# Mutating a minibinder against acylphosphatase

The starting design is a helical minibinder of 94 residues, and its target is acylphosphatase.

Target sequence: MTRRVRALVSGDVQGVGYRWFVRGRAQERGLGGSATNLADGRVEVVLEGPDDDVLAVLRGLTGPDAAGRPTGADVVDEDPQSESGFRTG

Starting design: SMEKVKELLENVKKNLKKAGADDDQLDVLIGGMYEFRRIVREAGEFEEVKKKLRELGIKLLEKALKKLEKAIGKKLSDEVKEVVIEAFKEVLKN

The predicted pose of the binder on its target:
Amino acid sequence: MTRRVRALVSGDVQGVGYRWFVRGRAQERGLGGSATNLADGRVEVVLEGPDDDVLAVLRGLTGPDAAGRPTGADVVDEDPQSESGFRTG
Amino acid sequence: SMEKVKELLENVKKNLKKAGADDDQLDVLIGGMYEFRRIVREAGEFEEVKKKLRELGIKLLEKALKKLEKAIGKKLSDEVKEVVIEAFKEVLKN
Repeated sequence: MTRRVRALVSGDVQGVGYRWFVRGRAQERGLGGSATNLADGRVEVVLEGPDDDVLAVLRGLTGPDAAGRPTGADVVDEDPQSESGFRTG
Repeated sequence: SMEKVKELLENVKKNLKKAGADDDQLDVLIGGMYEFRRIVREAGEFEEVKKKLRELGIKLLEKALKKLEKAIGKKLSDEVKEVVIEAFKEVLKN
């Protein structure tokens, strides 16, 4: 039903509009969460909402239409936190 | 194509980092380009609306570049501004 994931996205993903790309995809589906530049060069993406919408956005995070040049993502599931809205940080 | 877009934006990043922009400032600028592309795409088959939106987008980019200059504390060369404008035009075509 409701699913929350945390993805650590690697590649050339900072300074290339990646966080705004993720926000746009999440907003299209009404998902909660965030996209945050990490000090190690990765982007931390949190997505929360209906399972099929979360999975659809997650698949796109490293797809050919993604901003920058993502090379992969380490994904974990988390307990839902009832987040609304999508933040960049 | 998206590959051409990515190549042009890589060049934007290189030039603007050399001028003093950080990754957060670049994400805002380049992210805004992608968000504006989404707005243009939402006009669907209304090509005259899309043309007007693209013209508006260029004017907004010029304002965003002035804001960036203020934030980094120096003027960008005309050559660097043209690199950014040409990349955005390619973003809006794809």

The binder meets the target with its first two helices. On helix 1, E3 and E10 form salt bridges with the target's R69, K6 hydrogen-bonds to the backbone of the loop just before R69, and K13 reaches the target's D12, Q14 and G15.

Helix 2 lies along the target's Q14–W20 stretch, where a glycine-rich loop runs into a helix. The binder's D27 hydrogen-bonds to that loop's backbone and, like D24, pairs with the target's R19. Further along, V28, I30 and Y34 rest on the target's W20, V16 and A67, respectively.

Every structure and effect described here is computed, not measured. Each round mutates the best design so far, called the baseline, and is judged against it.

## Round 1: L56Y, E62K, V83A

The way I see it, this trio is a gain for predicted binding. The positions lie in binder helices 3 and 4, and none holds a steady target contact before or after.

Elsewhere, the binder's R38 now pairs with the target's E28 and packs against its like-charged R25, while K6, E10 and D27 each give up a contact. Any benefit is presumably indirect and cannot be assigned to one mutation. All three enter the baseline.

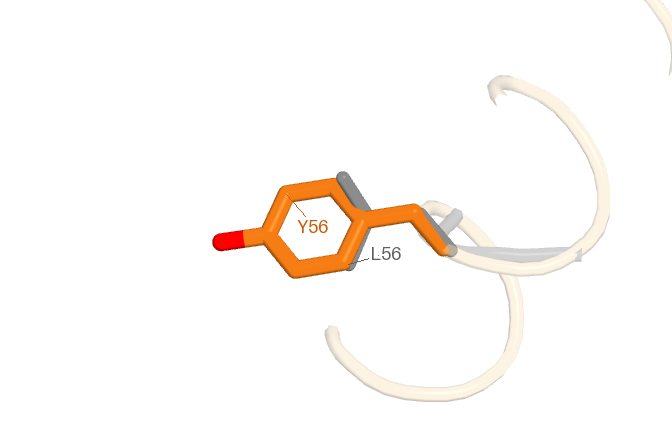
L56Y, with the old binder laid onto the new pose and no target residue near enough to draw; close-ups show old side chains in gray, new ones in orange and target residues in blue. Here and below, any dashes link polar atoms that lie close in one sampled model; the text goes by what most predictions agree on, which may be fewer bonds.

## Round 2: Y34E, K59A

These changes seem to help predicted binding. On helix 2, glutamate packs against the target's A67 as tyrosine did, and position 59 on helix 3 stays clear of the target.

The binder's D27 trades hydrogen bonds to the backbone of the target's G15 and V16 for bonds to Y18, R19 and W20, keeping G17. Exposed backbone NH groups at the start of a helix suit a carboxylate well, which may explain the gain. Both mutations are kept.

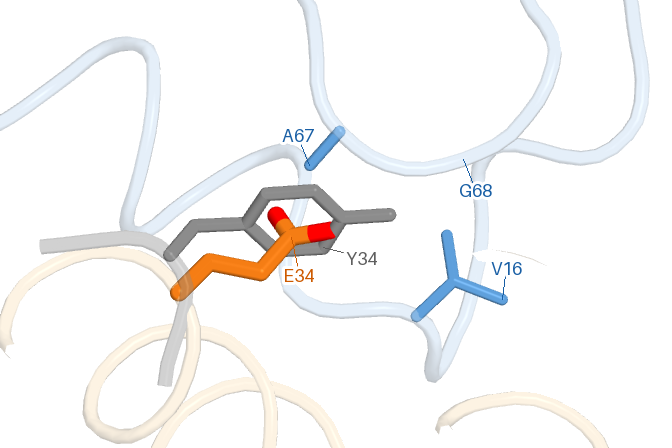
Y34E beside the target's V16, A67 and G68.

## Round 3: E34Y, E45D, K66E

This set appears to improve binding to the target in the prediction. The restored Y34 still packs on the target's A67 and now hydrogen-bonds to the backbone of G68, while the binder's M2 settles against the target's D65. Neither position 45, in a loop, nor position 66, on helix 3, makes steady contact.

Tyrosine offers both a ring and a hydrogen-bond donor, but position 34 has now changed in both directions in improved designs, so the accompanying mutations may matter as much. This becomes the baseline.

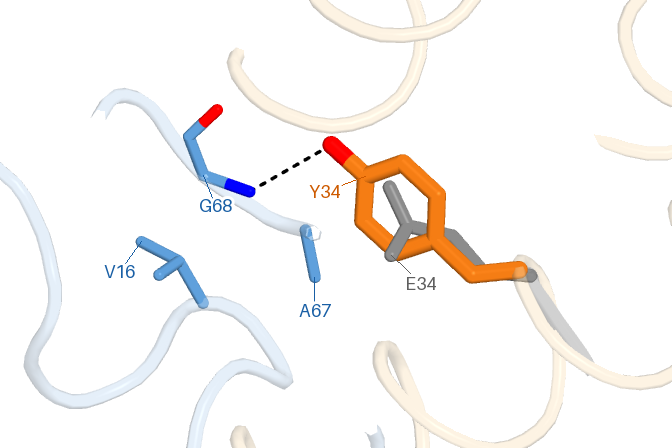
E34Y beside the target's V16, A67 and G68.

## Round 4: D24L, E35I, R38T

Probably, these mutations leave the binder holding the target far less tightly, as the model finds no reliable placement for it. In the baseline, D24 pairs with the target's R19, E35 hydrogen-bonds to its W20, and R38 pairs with its E28. Stripping these charges from helix 2 at once is a plausible cause, though their shares are unknown. The baseline stays.

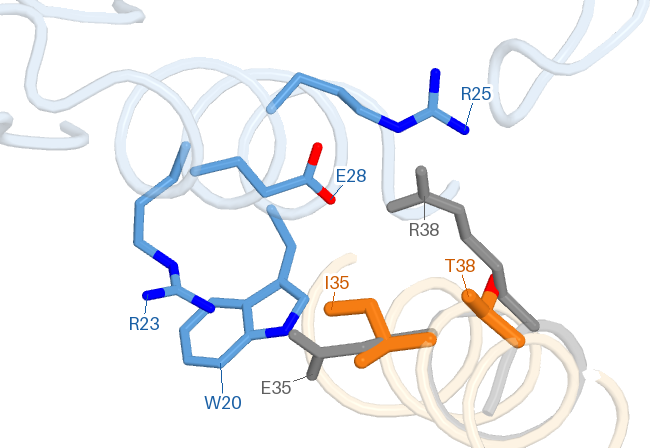
R38T and E35I, laid onto the earlier design's pose, with the target's W20, R23, R25 and E28.

## Round 5: D24R, I30L

To my eye, this pair is a large loss for predicted binding. Arginine at 24 loses the salt bridge to the target's R19, as expected when an acid becomes a like charge. Leucine at 30 still packs on the target's V16, but the neighboring L26 and D27 lose their packing on the glycine-rich loop. A new bridge from the binder's R41 to the target's D65 does not compensate, and both mutations are dropped.

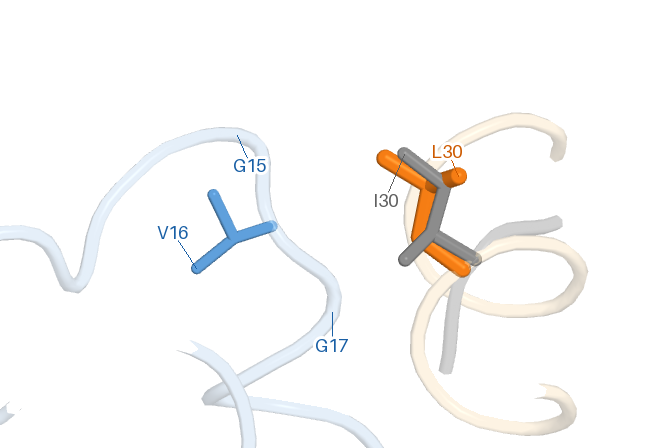
I30L with the target's G15, V16 and G17.

## Round 6: M2F, K13R, R38H

The changes seem to hurt predicted binding badly. Phenylalanine at 2 extends its packing from the target's D65 to P64 and A66. Arginine at 13 moves its backbone hydrogen bond from the target's Q14 to G15.

Histidine at 38, shorter and mostly neutral, loses contact with the target's R25 and E28, and the binder's Y34 loses its hydrogen bond. Wider packing at one end evidently does not offset the other changes. The baseline stands.

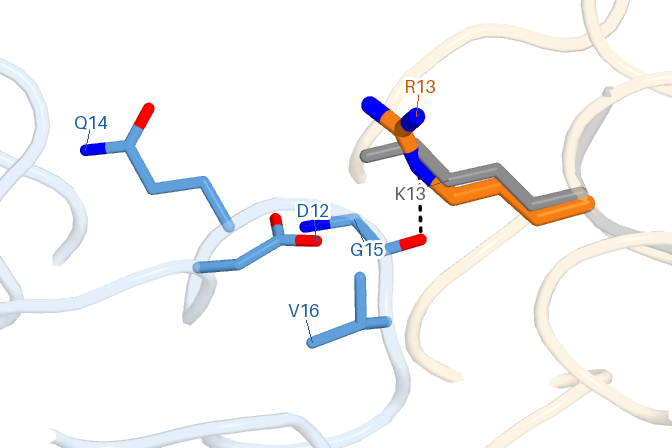
K13R with the target's D12, Q14, G15 and V16.

## Round 7: E3G, E7L, V28M

This combination appears to impair modelled binding severely. Glycine at 3 gives up the salt bridge with the target's R69, which E7 only grazed and L7 does not hold. Methionine at 28 packs on the target's W20, as valine did.

The binder's M2 and K6 also lose contacts with the target's D65–G68 stretch, despite new contacts from helix 2. Helix 1 may be loosening, since glycine both removes an anchor and is a poor helix former. Nothing is kept.

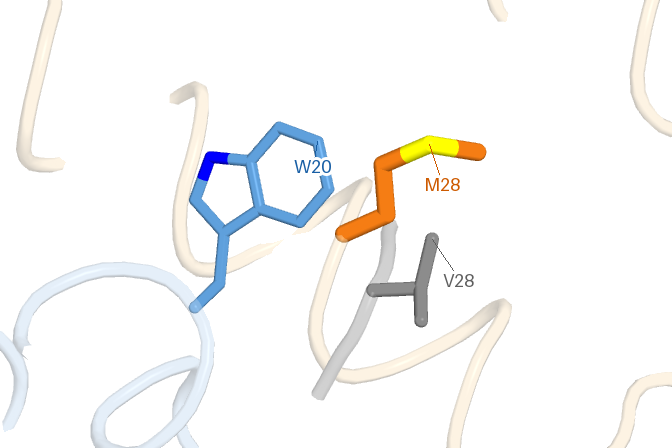
V28M against the target's W20.

## Round 8: E3K, K6R, Y34W

The prediction is that these mutations probably leave the binder attached much less tightly. Lysine at 3 replaces attraction to the target's R69 with a like charge and makes no steady contact. Arginine at 6 lacks lysine's hydrogen bonds to the target's A66 and G68 and merely brushes D12, so keeping the charge does not preserve the role here.

Tryptophan at 34 stays on the target's A67 but hydrogen-bonds to V16 instead of G68. The variant is set aside.

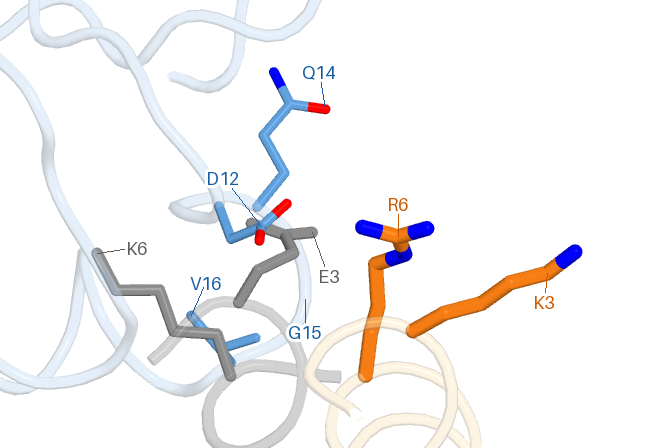
K6R and E3K, with the old binder laid onto the new pose, and the target's D12, Q14, G15 and V16.

## Round 9: E7D, I30V

As I read it, this pair is a loss for predicted binding, though a milder one than in the last round. Aspartate at 7 gains a salt bridge with the target's R69, and the smaller valine at 30 still packs on the target's V16. However, the binder's K13 loses its hold on the target's Q14, G15 and V16, which may outweigh the added bridge. The baseline is unchanged.

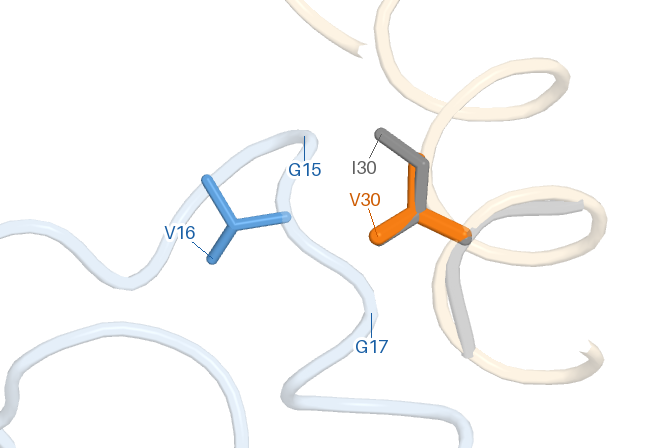
I30V with the target's G15, V16 and G17.

## Round 10: D23A, D27M, Y34W

These changes seem to hurt greatly, leaving no dependable predicted complex. In the baseline, D23 packs on the target's G15, and Y34 contacts its A67 and G68. D27 hydrogen-bonds to the target's backbone from G17 to W20 and pairs with R19. Methionine cannot reproduce that polar network, making it a likely culprit, although the other mutations may contribute. All are discarded.

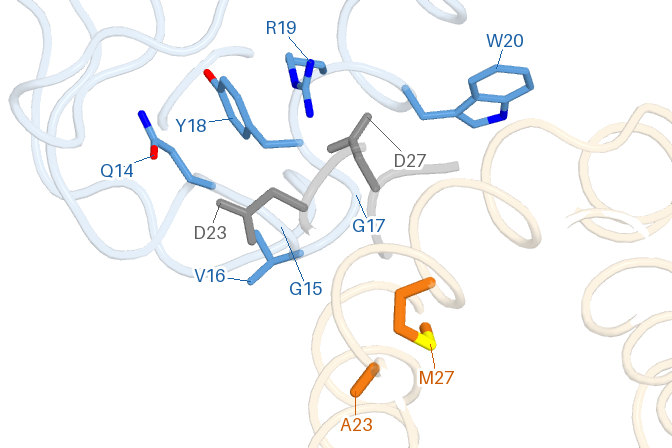
D27M and D23A, laid onto the earlier design's pose, with the target's Q14 through W20.

## Round 11: E7Q, D27S, E35Y

This trio appears to impair predicted binding sharply, and again the binder has no trustworthy placement. E7 had only a marginal contact with the target's R69, while E35 hydrogen-bonded to the target's W20. Serine at 27 is small and polar, but a neutral hydroxyl is probably a poor substitute for a carboxylate that engages both the target's backbone and R19. The baseline remains.

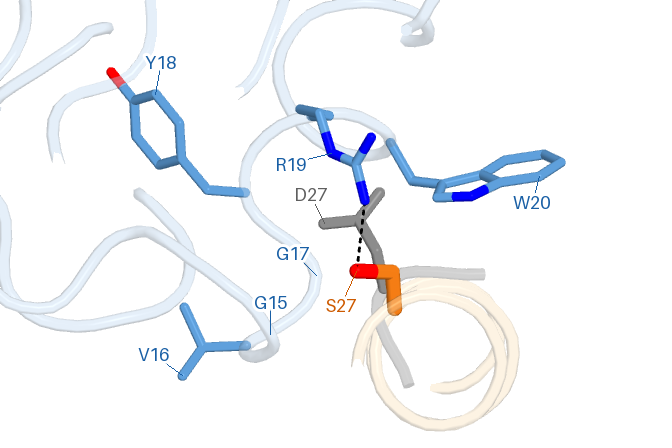
D27S with the target's G15 through W20.

## Round 12: D24E, L26Y

Most likely, this pair leaves the binder with a far weaker predicted grip. The binder shifts on the target: glutamate at 24 no longer pairs with the target's R19, and tyrosine at 26 loses leucine's packing on the target's G15. The binder's K13 also leaves that loop. A bulky ring may fit poorly against glycine backbone, but its effect is not separated from that of the longer acid. Neither is kept.

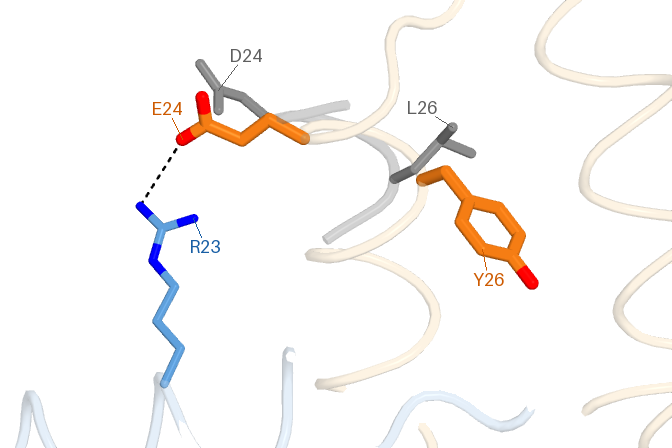
D24E and L26Y, with the old binder laid onto the new pose, and the target's R23.

## Round 13: M2I, E3S, K13L

The way I see it, this set is a heavy loss for computed binding. Isoleucine at 2 packs on the target's P64 instead of D65, and serine at 3 loses the bridge to R69. Leucine at 13 still touches the target's V16, but has no amine to bond with Q14.

Every replacement tried for E3 has lost the R69 bridge, which suggests an acid belongs there, though it has never changed alone. The baseline holds.

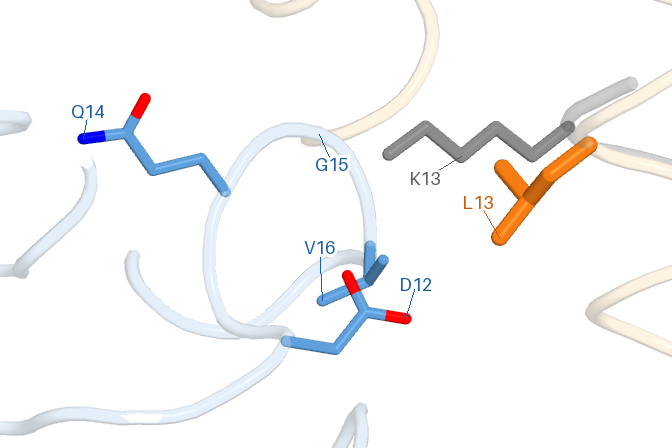
K13L with the target's D12, Q14, G15 and V16.

## Round 14: D27F, I30F, R38Y

The changes seem to do major harm, with no credible bound arrangement predicted. Aromatic rings replace D27's hydrogen-bond network, I30's compact fit on the target's V16, and R38's salt bridge with the target's E28. Lost charges and crowding against the target's backbone are both plausible reasons. None is carried forward.

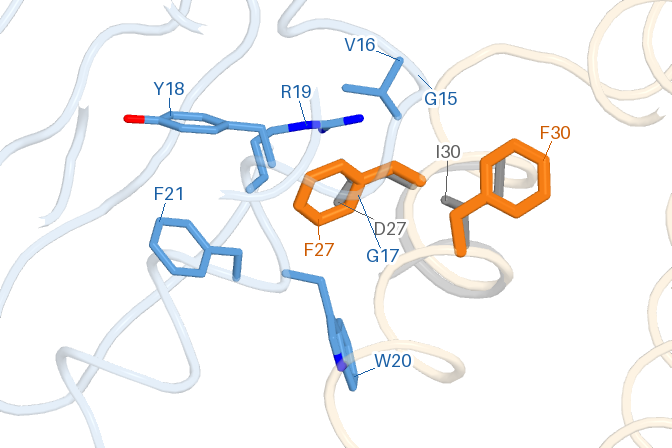
D27F and I30F, laid onto the earlier design's pose, with the target's G15 through F21.

## Round 15: D24E, D27H

This pair appears to impair predicted binding greatly. Glutamate at 24 keeps the bridge to the target's R19 this time, so the longer acid can reach. Histidine at 27 packs on the target's R19 and W20 but loses aspartate's backbone hydrogen bonds and salt bridge, and the binder's D23, E35 and R38 lose contacts too. That points toward position 27, although D24E is untested alone. The baseline is retained.

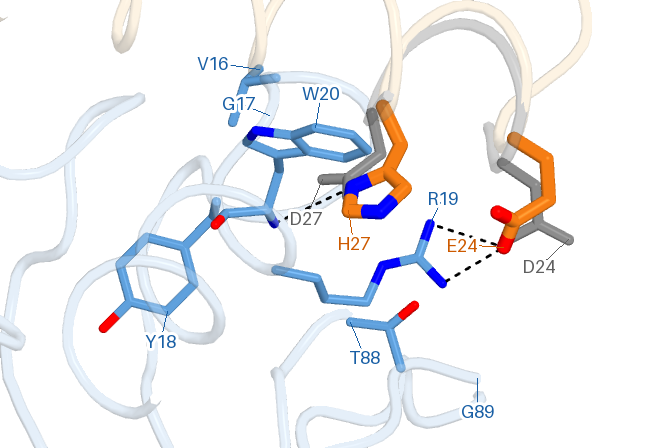
D27H and D24E with the target's V16 through W20, T88 and G89.

## Round 16: M2I, D27Y, G32Y

Probably, these mutations leave the binder binding far less tightly, since no convincing complex is predicted. M2 had packed on the target's D65, and G32 had only skimmed its W20. Tyrosine adds considerable bulk at 32, and at 27 it removes the carboxylate, a loss shared by every variant at that position. The mutations are dropped.

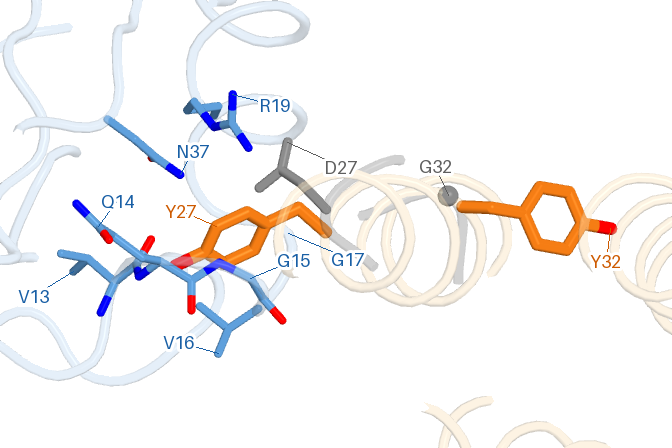
D27Y and G32Y, laid onto the earlier design's pose, with the target's V13 through G17, R19 and N37.

## Round 17: M2E, Q25K, E55Q

In my reading, this trio is a large loss for predicted binding. Glutamate at 2 loses methionine's packing on the target's D65, perhaps through repulsion between the acids. Positions 25 and 55, on helices 2 and 3, make no steady contact before or after.

The binder's D27 slips from the backbone of the target's Y18 and W20 toward G15 and V16, resembling its starting arrangement, and Y34 loses its bond to the target's G68. The baseline stays.

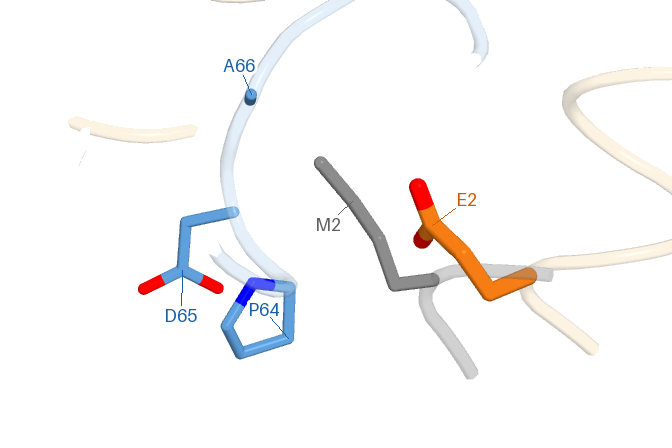
M2E with the target's P64, D65 and A66.

## The final design

The best design is the one from round 3, predicted to bind far better than the start, with a confidently modelled interface. It carries E45D, L56Y, K59A, E62K, K66E and V83A, with Y34 restored. None of the changed residues steadily touches the target, so they presumably act on how the binder's helices sit.

Final design: SMEKVKELLENVKKNLKKAGADDDQLDVLIGGMYEFRRIVREAGDFEEVKKKLREYGIALLKKALEKLEKAIGKKLSDEVKEAVIEAFKEVLKN

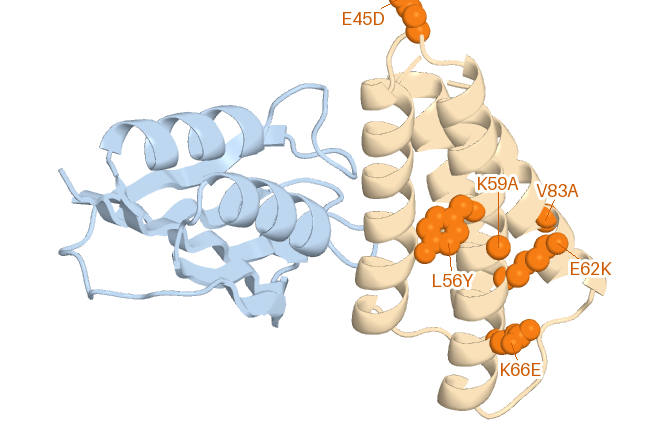
The final complex, with the target in pale blue, the binder in pale orange and side chains that differ from the start as orange spheres.

## What this target wants from a binder

Because mutations came in groups, preferences at single positions are inferences. Above all, the predictions favor aspartate at binder position 27, bonded to the target's G17–W20 backbone and paired with R19, supported by an acid at 24. Around it they favor moderately sized hydrophobic side chains: L26, V28 and I30 against the target's G15, W20 and V16. Further along helix 2, they favor E35 bonded to the target's W20 and R38 paired with its E28. Tyrosine at 34 suits the target's A67 and G68, though glutamate is tolerated.

On helix 1, the favored pattern is acids at 3 and 10 for the target's R69, lysines at 6 and 13 for its loop backbones, and methionine at 2 against its D65.

The predictions argue against replacing D27, placing positive charges opposite the target's R19 or R69, crowding its glycine-rich loop with aromatic rings, and trading backbone hydrogen bonds for extra packing or another salt bridge.